The target was the Lj965 prophage protein from Lactobacillus.

Target sequence: MDSLFKIYWFEVKFQDKDSSKTRPIVTIIFNNEALSFEVLGVYSIKDKYKTNPYYKSFMYEVKDWQQANFKEPSFINIARPMEIPFTALIGKKYGGSLTTKDVQGLMNLYNNYWLAR

Starting nanobody, numbered sequentially along the chain: QVQLQESGGGLVQTGGSLRLSCKASGRPLFIFAMAWSRQAPGKQREFVASIDSIDGTTYYSGSVKGRFTVSRDNAKETVYLQMNDLKPEDSAVYYCAAAVRYGDSRDLSYYDYWGRGTQVTVSS

A model of the two together, with the target as the first chain:
Amino acid sequence: MDSLFKIYWFEVKFQDKDSSKTRPIVTIIFNNEALSFEVLGVYSIKDKYKTNPYYKSFMYEVKDWQQANFKEPSFINIARPMEIPFTALIGKKYGGSLTTKDVQGLMNLYNNYWLAR
Amino acid sequence: QVQLQESGGGLVQTGGSLRLSCKASGRPLFIFAMAWSRQAPGKQREFVASIDSIDGTTYYSGSVKGRFTVSRDNAKETVYLQMNDLKPEDSAVYYCAAAVRYGDSRDLSYYDYWGRGTQVTVSS
């Protein structure tokens, strides 16, 4: 399945269906036992993410955001992975792909964060 | 913390084939590369083959190129080593390794996690 490191514009729902929001997510890991993707949320640029060292420990700044089809500079939160069943992406088209540089940087930050935990 | 478990080793005659498997388990970390190394008695551990997770690039040591094939099931975090045309010189303990940092997949010092090894013995 060639769905990793793809950007999907995805409606995020909680078990309570009273609220949902469309937000960009990126697929990072496929869990074959659960038949699910681990995904990370994508966030638009904010000054605090660029300048505050605390956020740099878990907010990855996308370097090649234009090549990934983002409309503005973006950050990826590696500290809050979500799981979605793989069937939620069947028939959906991704809106962009991370460059190799960003995959390497993103997953390096992800691993460093979770190894320390 | 990634645990690696090799399987598929054993005794085989010269010219035979074996397929080794290595399954990664434990806390879900992204694995940048997986490799096979081997160590014969009295010798240093040597690189055998590696596969990069992002672009699928494979590398082989000269002594196994053309005879061994490394492959990976990205969904299962499992790497395989198909060993064909085995020679007595291939007898060794084969170790699986995983890197959770980006680096040169041919450099064994970049591999953070190692399996316990599986014995391959090739008889004359």
């Amino acid at each position: 399945m060639d769905s990793l490191f793809k950007i999907y514009w995805f409606e995020v729902k909680f078990q309570d269906k009273d609220s949902s929001k469309t937000r960009p997510i990126v697929t990072i890991i496929f869990n074959n036992e659960a038949l699910s993707f681990e995904v990370l949320g994508v966030y638009s640029i904010k000054d605090k993410y660029k300048t505050n060292p605390y956020y740099k420990s878990f907010m990855y700044e996308v370097k090649d955001w234009q090549q990934a089809n983002f409309k503005e500079p973006s950050f990826i939160n590696i500290a809050r992975p979500m799981e979605i069943p793989f069937t939620a992406l069947i028939g959906k088209k991704y809106g962009g792909s991370l460059t190799t540089k960003d995959v390497q940087g993103l997953m390096n930050l992800y691993n460093n964060y979770w190894l320390a935990r | 913390q990634v645990q690696l478990q090799e399987s598929g080793g054993g005794l085989v005659q010269t010219g035979g084939s074996l397929r080794l498997s290595c399954k990664a388990s434990g806390r879900p970390l992204f694995i940048f590369a997986m490799a096979w190394s081997r160590q014969a008695p009295g010798k240093q551990r040597e690189f055998v083959a590696s596969i990069d997770s992002i672009d699928g690039t494979t590398y082989y040591s000269g002594s196994v190129k053309g005879r061994f094939t490394v492959s990976r099931d990205n969904a299962k975090e499992t790497v395989y080593l198909q060993m064909n045309d085995l020679k007595p010189e291939d007898s060794a303990v084969y170790y699986c390794a995983a890197a959770v940092r980006y680096g040169d997949s041919r450099d064994l010092s970049y591999y953070d996690y190692w399996g316990r090894g599986t014995q391959v013995t090739v008889s004359s």

Every structure here, and every gain, loss or lack of change in binding, was estimated by computation rather than measured.

## Trial 1

R27W+F30T+V100S+Y113I was predicted to weaken binding greatly. In the starting design, R27 in CDR1 hydrogen-bonded to the backbone of target W114 and R117, and F30 lay against target F5 and M107. In CDR3, V100 made a backbone hydrogen bond to target N111, while Y113 grazed target L115. The variant could not be placed reliably, though threonine plausibly covered too little of the hydrophobic patch under F30. The starting design remained the working design.

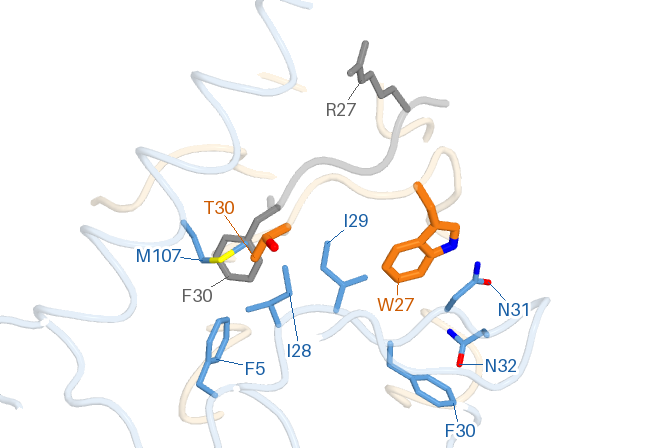
F30T and R27W are shown with target F5, I28 and M107, with old side chains gray, new ones orange and target residues blue. Each close-up shows one of several predicted models, with close polar atoms joined by dashes; the text follows the consensus of the predictions, so the two can differ.

## Trial 2

With P28R+V100I, computed binding went up. P28 in CDR1 had only brushed target E38 and Y110, whereas the long, positive arginine packed against E38 and formed a salt bridge. I100 kept valine's backbone hydrogen bond to target N111. The charge pair was the likelier source of the gain, although neither mutation was tested alone. Both entered the working design.

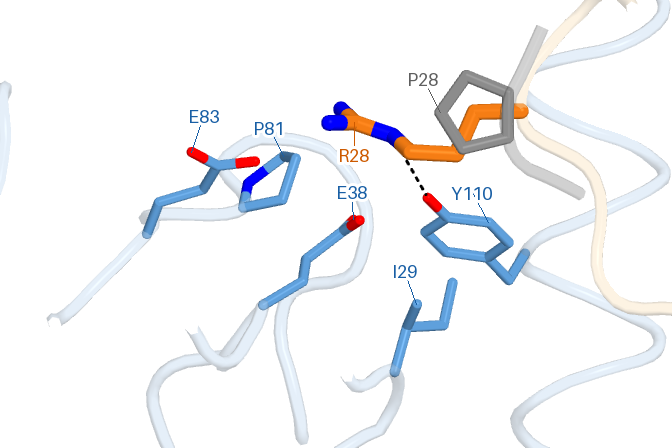
P28R is shown with target E38, E83 and Y110.

## Trial 3

L29M+F32H+R101N+Y102W was a much poorer predicted binder and was dropped. In CDR1, M29 kept leucine's packing on target N111 and L115 and added W114. H32 still rested on target Q104 and M107, but hydrogen-bonded to N108 where phenylalanine had packed. In CDR3, N101 touched the target as lightly as arginine had, and W102 stayed on target Q104. These modest shifts did not explain so large a loss.

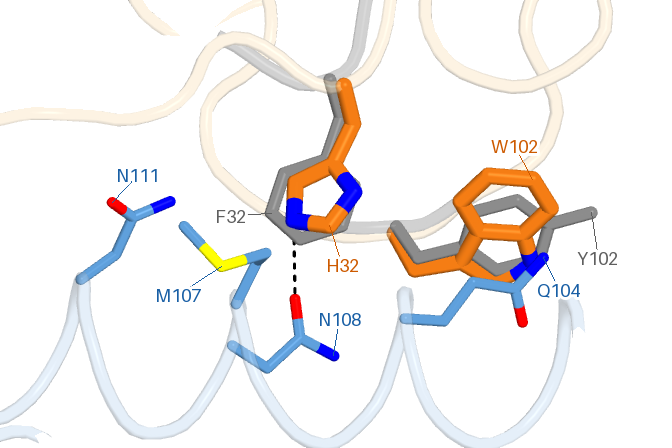
F32H and Y102W are shown with target Q104, M107 and N108.

## Trial 4

R28D+L29V+F30T+F32L was computed to be strongly unfavorable and was discarded. No dependable pose emerged, so only the old contacts offered clues. Aspartate put a negative charge where R28 had paired with target E38, inviting repulsion. The other mutations shrank three side chains that had covered target F5, M107 and L115.

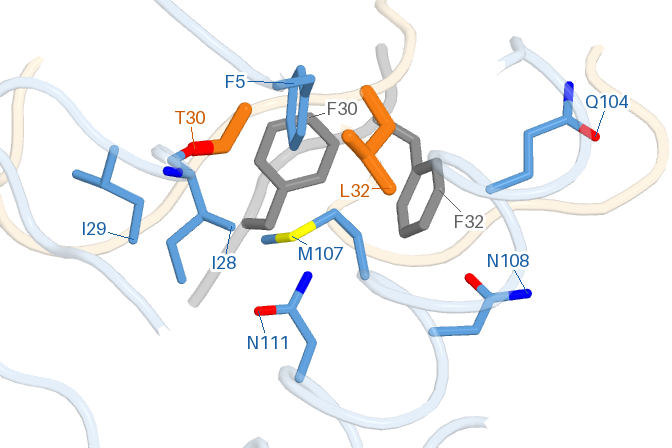
F30T and F32L are shown with target F5, Q104, M107 and N111.

## Trial 5

The predicted effect of F32Y+Y102L was negative, and the working design stood. Y32 retained packing on target Q104 and M107 and hydrogen-bonded to the backbone of Q104 and N108, but no longer packed on N108. L102 met target Q104 as tyrosine had. The added hydrogen bonds may not have repaid the cost of stripping water from a hydroxyl, or leucine may have been a poorer surface for Q104 than a flat ring.

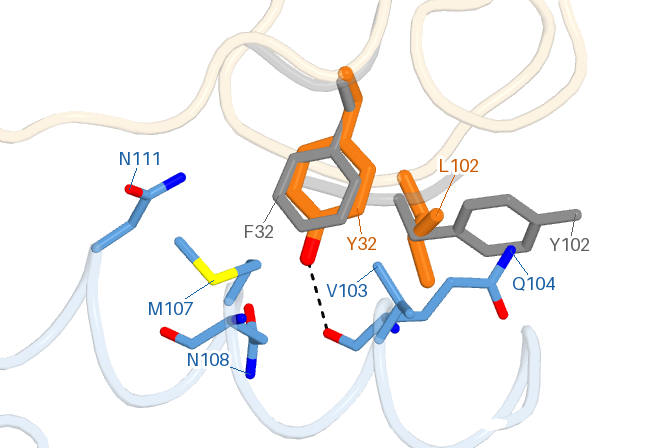
F32Y and Y102L are shown with target Q104, M107 and N108.

## Trial 6

Computed binding went down with L29Y+Y102E, so neither was kept. Y29 packed on target N111 and L115 just as leucine had. E102 only skimmed target Q104 and N108, and the binder's F32 also lost its packing on Q104. A flexible, charged side chain in place of the ring may have loosened this part of the interface.

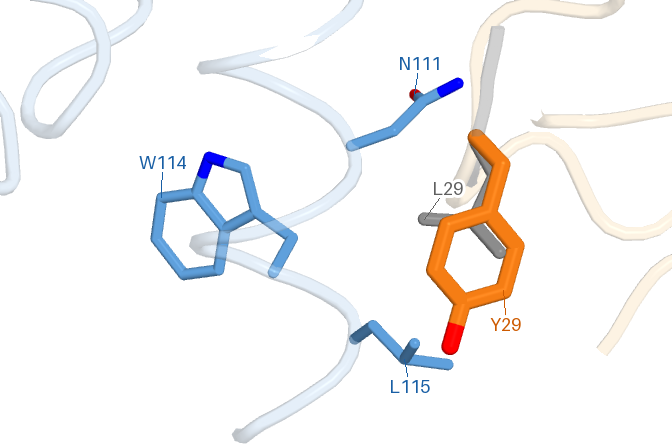
L29Y is shown with target N111, W114 and L115.

## Trial 7

R28N+F30A+F32I+Y113L was predicted to weaken binding sharply and was set aside. Its placement on the target was uncertain. Neutral asparagine could not reproduce the salt bridge to target E38, and both rings that had rested on target M107 were gone. Either loss seemed more serious than changing Y113, which had scarcely reached target L115.

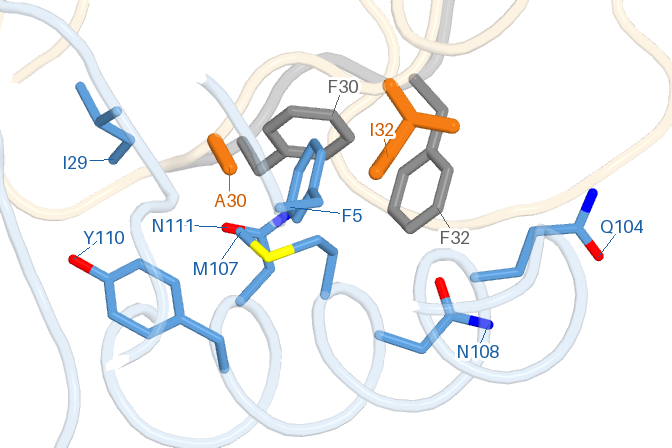
F30A and F32I are shown with target F5, Q104, M107 and N108.

## Trial 8

R27L+F30H made a far poorer predicted binder and was not adopted. R27 no longer had a stable target contact in the working design, and leucine made none either. H30 preserved the packing on target F5 and M107 and the backbone hydrogen bond to N111, while the binder's I100 gained packing on target L115. The contacts therefore did not account for the drop. One possibility was that the smaller, more polar histidine ring suited the hydrophobic patch badly.

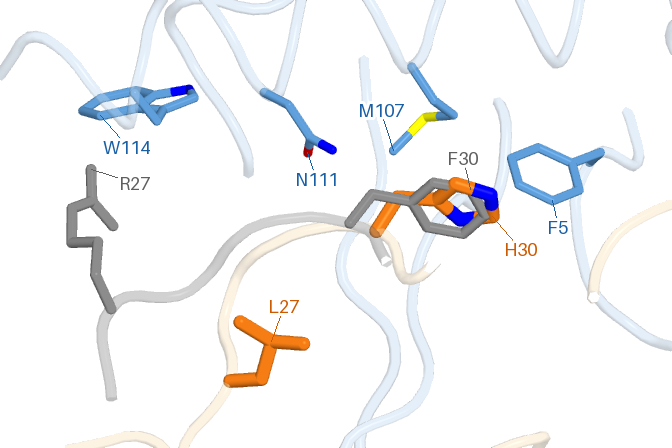
F30H and R27L are shown with target F5, M107, N111 and W114.

## Trial 9

For F32L+I100L+R101G+Y102F, the predicted effect was strongly negative, leaving the working design unchanged. The model gave no trustworthy arrangement. Leucine removed the ring that had spanned target Q104, M107 and N108. Glycine may also have made CDR3 more flexible beside position 100, whose backbone had bonded to target N111.

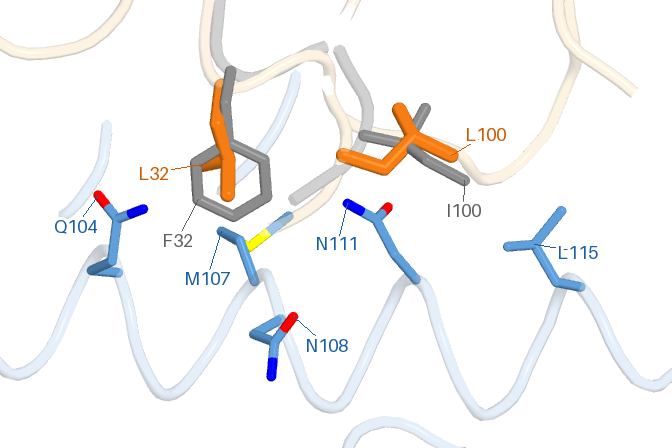
F32L and I100L are shown with target Q104, M107, N108 and N111.

## Trial 10

Computed binding went down steeply with L29F+F30Y+I54L+Y102W, and the variant was rejected. It enlarged the side chains facing target L115, F5 and Q104, and reshaped I54, the CDR2 residue against target V103. Crowding was conceivable, but without a reliable pose no single mutation could be blamed.

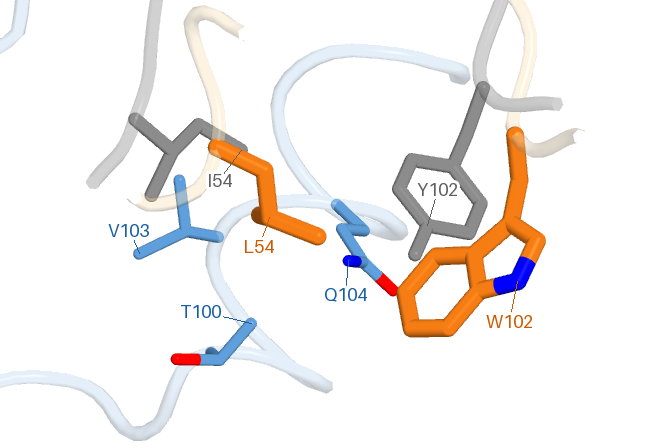
Y102W and I54L are shown with target T100, V103 and Q104, with the variant laid onto the earlier design's pose.

## Trial 11

F30Y+A99M+R101F+D112N was computed to be favorable, and all four mutations joined the working design. R101 had made only glancing contact with target N108, but F101 packed on target N111, N112 and L115. A ring can cover both flat amide groups and a leucine, so this was a plausible source of the gain, though it was not isolated.

Y30 kept phenylalanine's contacts, showing that F30Y, also present in trial 10, could be accommodated. Binder positions 99 and 112 made no lasting target contact before or after. Two backbone hydrogen bonds also appeared, from the binder's Y102 to target N108 and from its framework residue N74 to target N32.

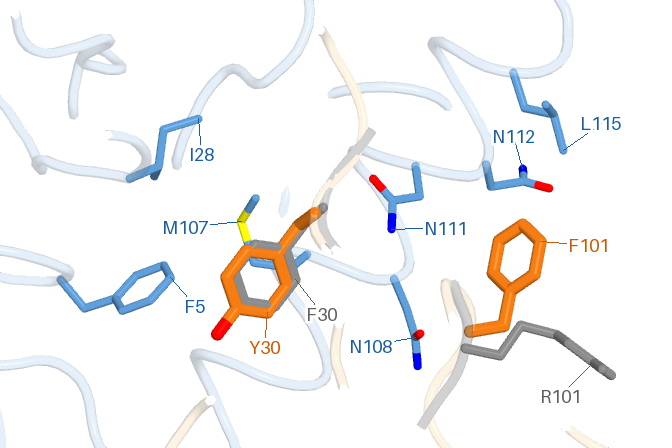
F30Y and R101F are shown with target F5, M107, N111, N112 and L115.

## Trial 12

R27I+L29I+F32V+Y102F was predicted to weaken binding greatly and was not retained. The complex was too uncertain to read new contacts from. Valine probably could not cover target Q104, M107 and N108 as F32 had, and isoleucine changed the shape presented to target L115. Y102 had also hydrogen-bonded to target Q104, which phenylalanine's side chain could not do.

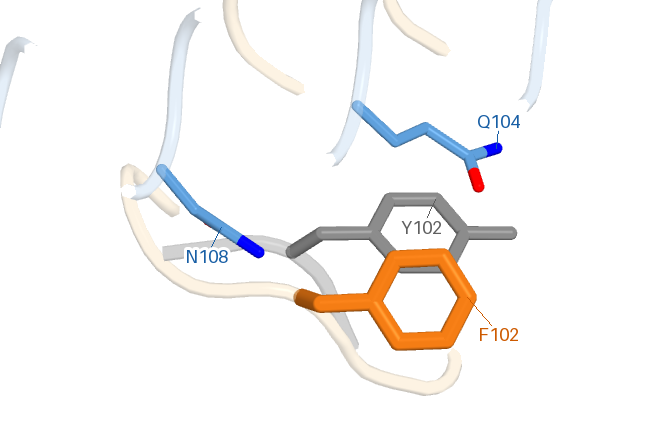
Y102F is shown with target Q104 and N108, with the variant laid onto the earlier design's pose.

## Trial 13

R27L+Y30T+I100V+F101V was a much poorer predicted binder, so the working design was kept. No convincing pose was found. Valine at position 100 had served in the starting design, and R27 lacked a stable contact. Suspicion thus fell mainly on losing the rings over target F5 and M107 and over target N111, N112 and L115.

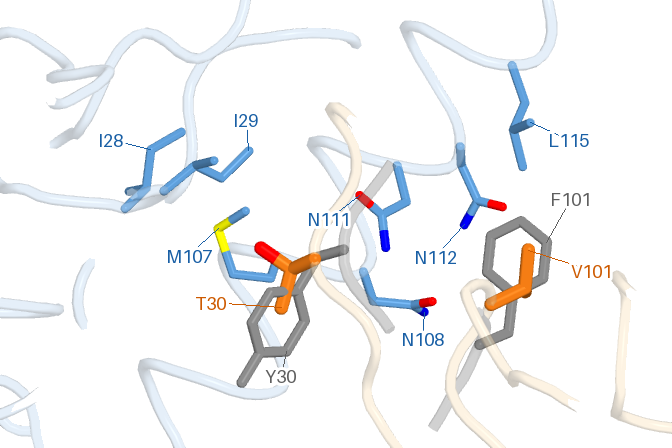
Y30T and F101V are shown with target M107, N111, N112 and L115.

## Trial 14

The predicted effect of R27V+F32E+F101W+Y102G was heavily negative, and none was carried forward. The binding geometry was unresolved. Glutamate brought a charge to the site beside hydrophobic target M107, and glycine removed the side chain that had engaged target Q104. Whether tryptophan could fit at position 101 remained open.

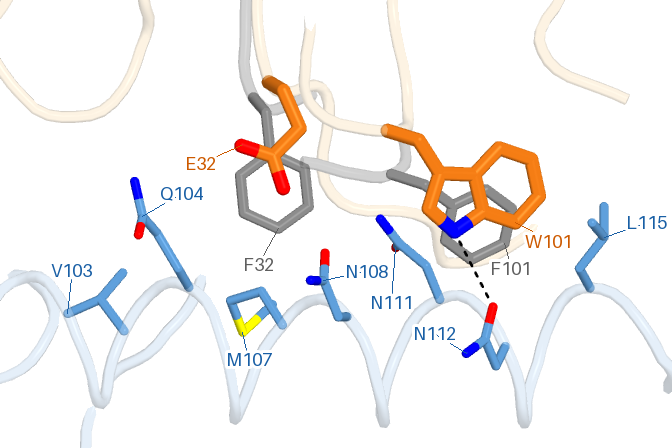
F101W and F32E are shown with target Q104, M107, N111 and L115.

## Trial 15

Y30E+F32Y+I54S+F101Y was computed to be very unfavorable and was discarded. It too lacked a credible pose. Glutamate and serine put polar groups where Y30 and I54 had covered target F5, M107 and V103, and both new tyrosines added hydroxyls to packing sites. Together they probably made the binding face too polar.

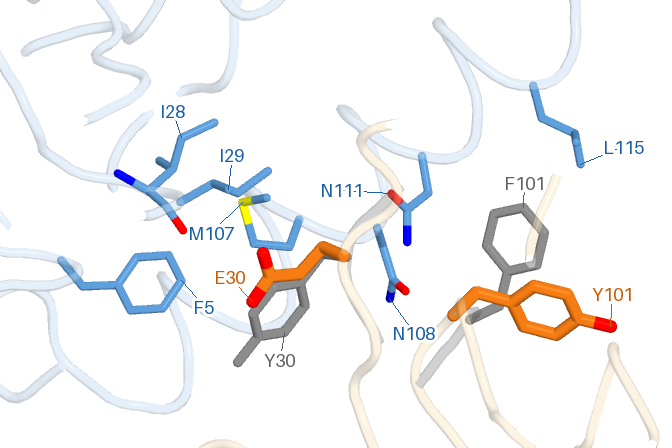
F101Y and Y30E are shown with target F5, M107, N111 and L115, with the variant laid onto the earlier design's pose.

## What this target wants

The best design came from trial 11 and carried P28R+F30Y+A99M+V100I+R101F+D112N. It was a far better predicted binder than the starting design, with a moderately confident interface.

Final sequence: QVQLQESGGGLVQTGGSLRLSCKASGRRLYIFAMAWSRQAPGKQREFVASIDSIDGTTYYSGSVKGRFTVSRDNAKETVYLQMNDLKPEDSAVYYCAAMIFYGDSRDLSYYNYWGRGTQVTVSS

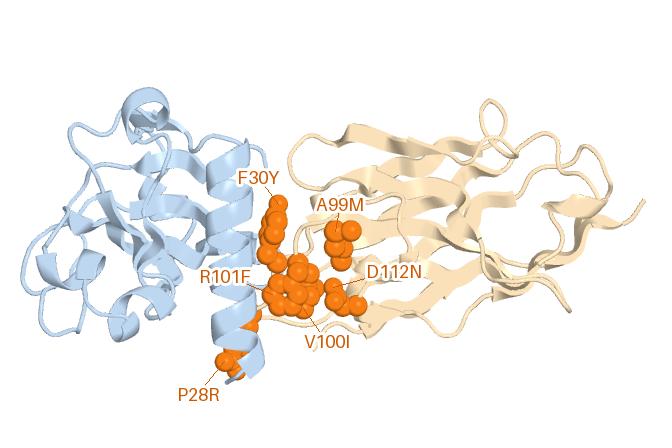
The final complex is shown with the target pale blue, the binder pale orange and the side chains that differ from the start as orange spheres.

The predictions favored hydrophobic and aromatic side chains laid across the target's helical surface from V103 to L115. In CDR1, that meant leucine at 29 against target N111 and L115, phenylalanine or tyrosine at 30 over F5 and M107, and phenylalanine at 32 across Q104, M107 and N108. In CDR2, isoleucine at 54 covered target V103. In CDR3, they favored phenylalanine at 101 on target N111, N112 and L115, and tyrosine at 102 to pack on and hydrogen-bond with Q104.

Backbone hydrogen bonds completed the interface, from binder positions 30 and 100 to target N111, from 102 to N108, and from 74 and 75 to N32. Arginine at 28 accompanied a predicted gain, but its salt bridge to target E38 was not among the final contacts.

The predictions disfavored variants with small, charged or more polar replacements for the rings, apart from tyrosine at 30, and every variant that replaced L29, F32, I54 or Y102 fared worse. Because mutations always came in groups, these preferences were inferred from combinations.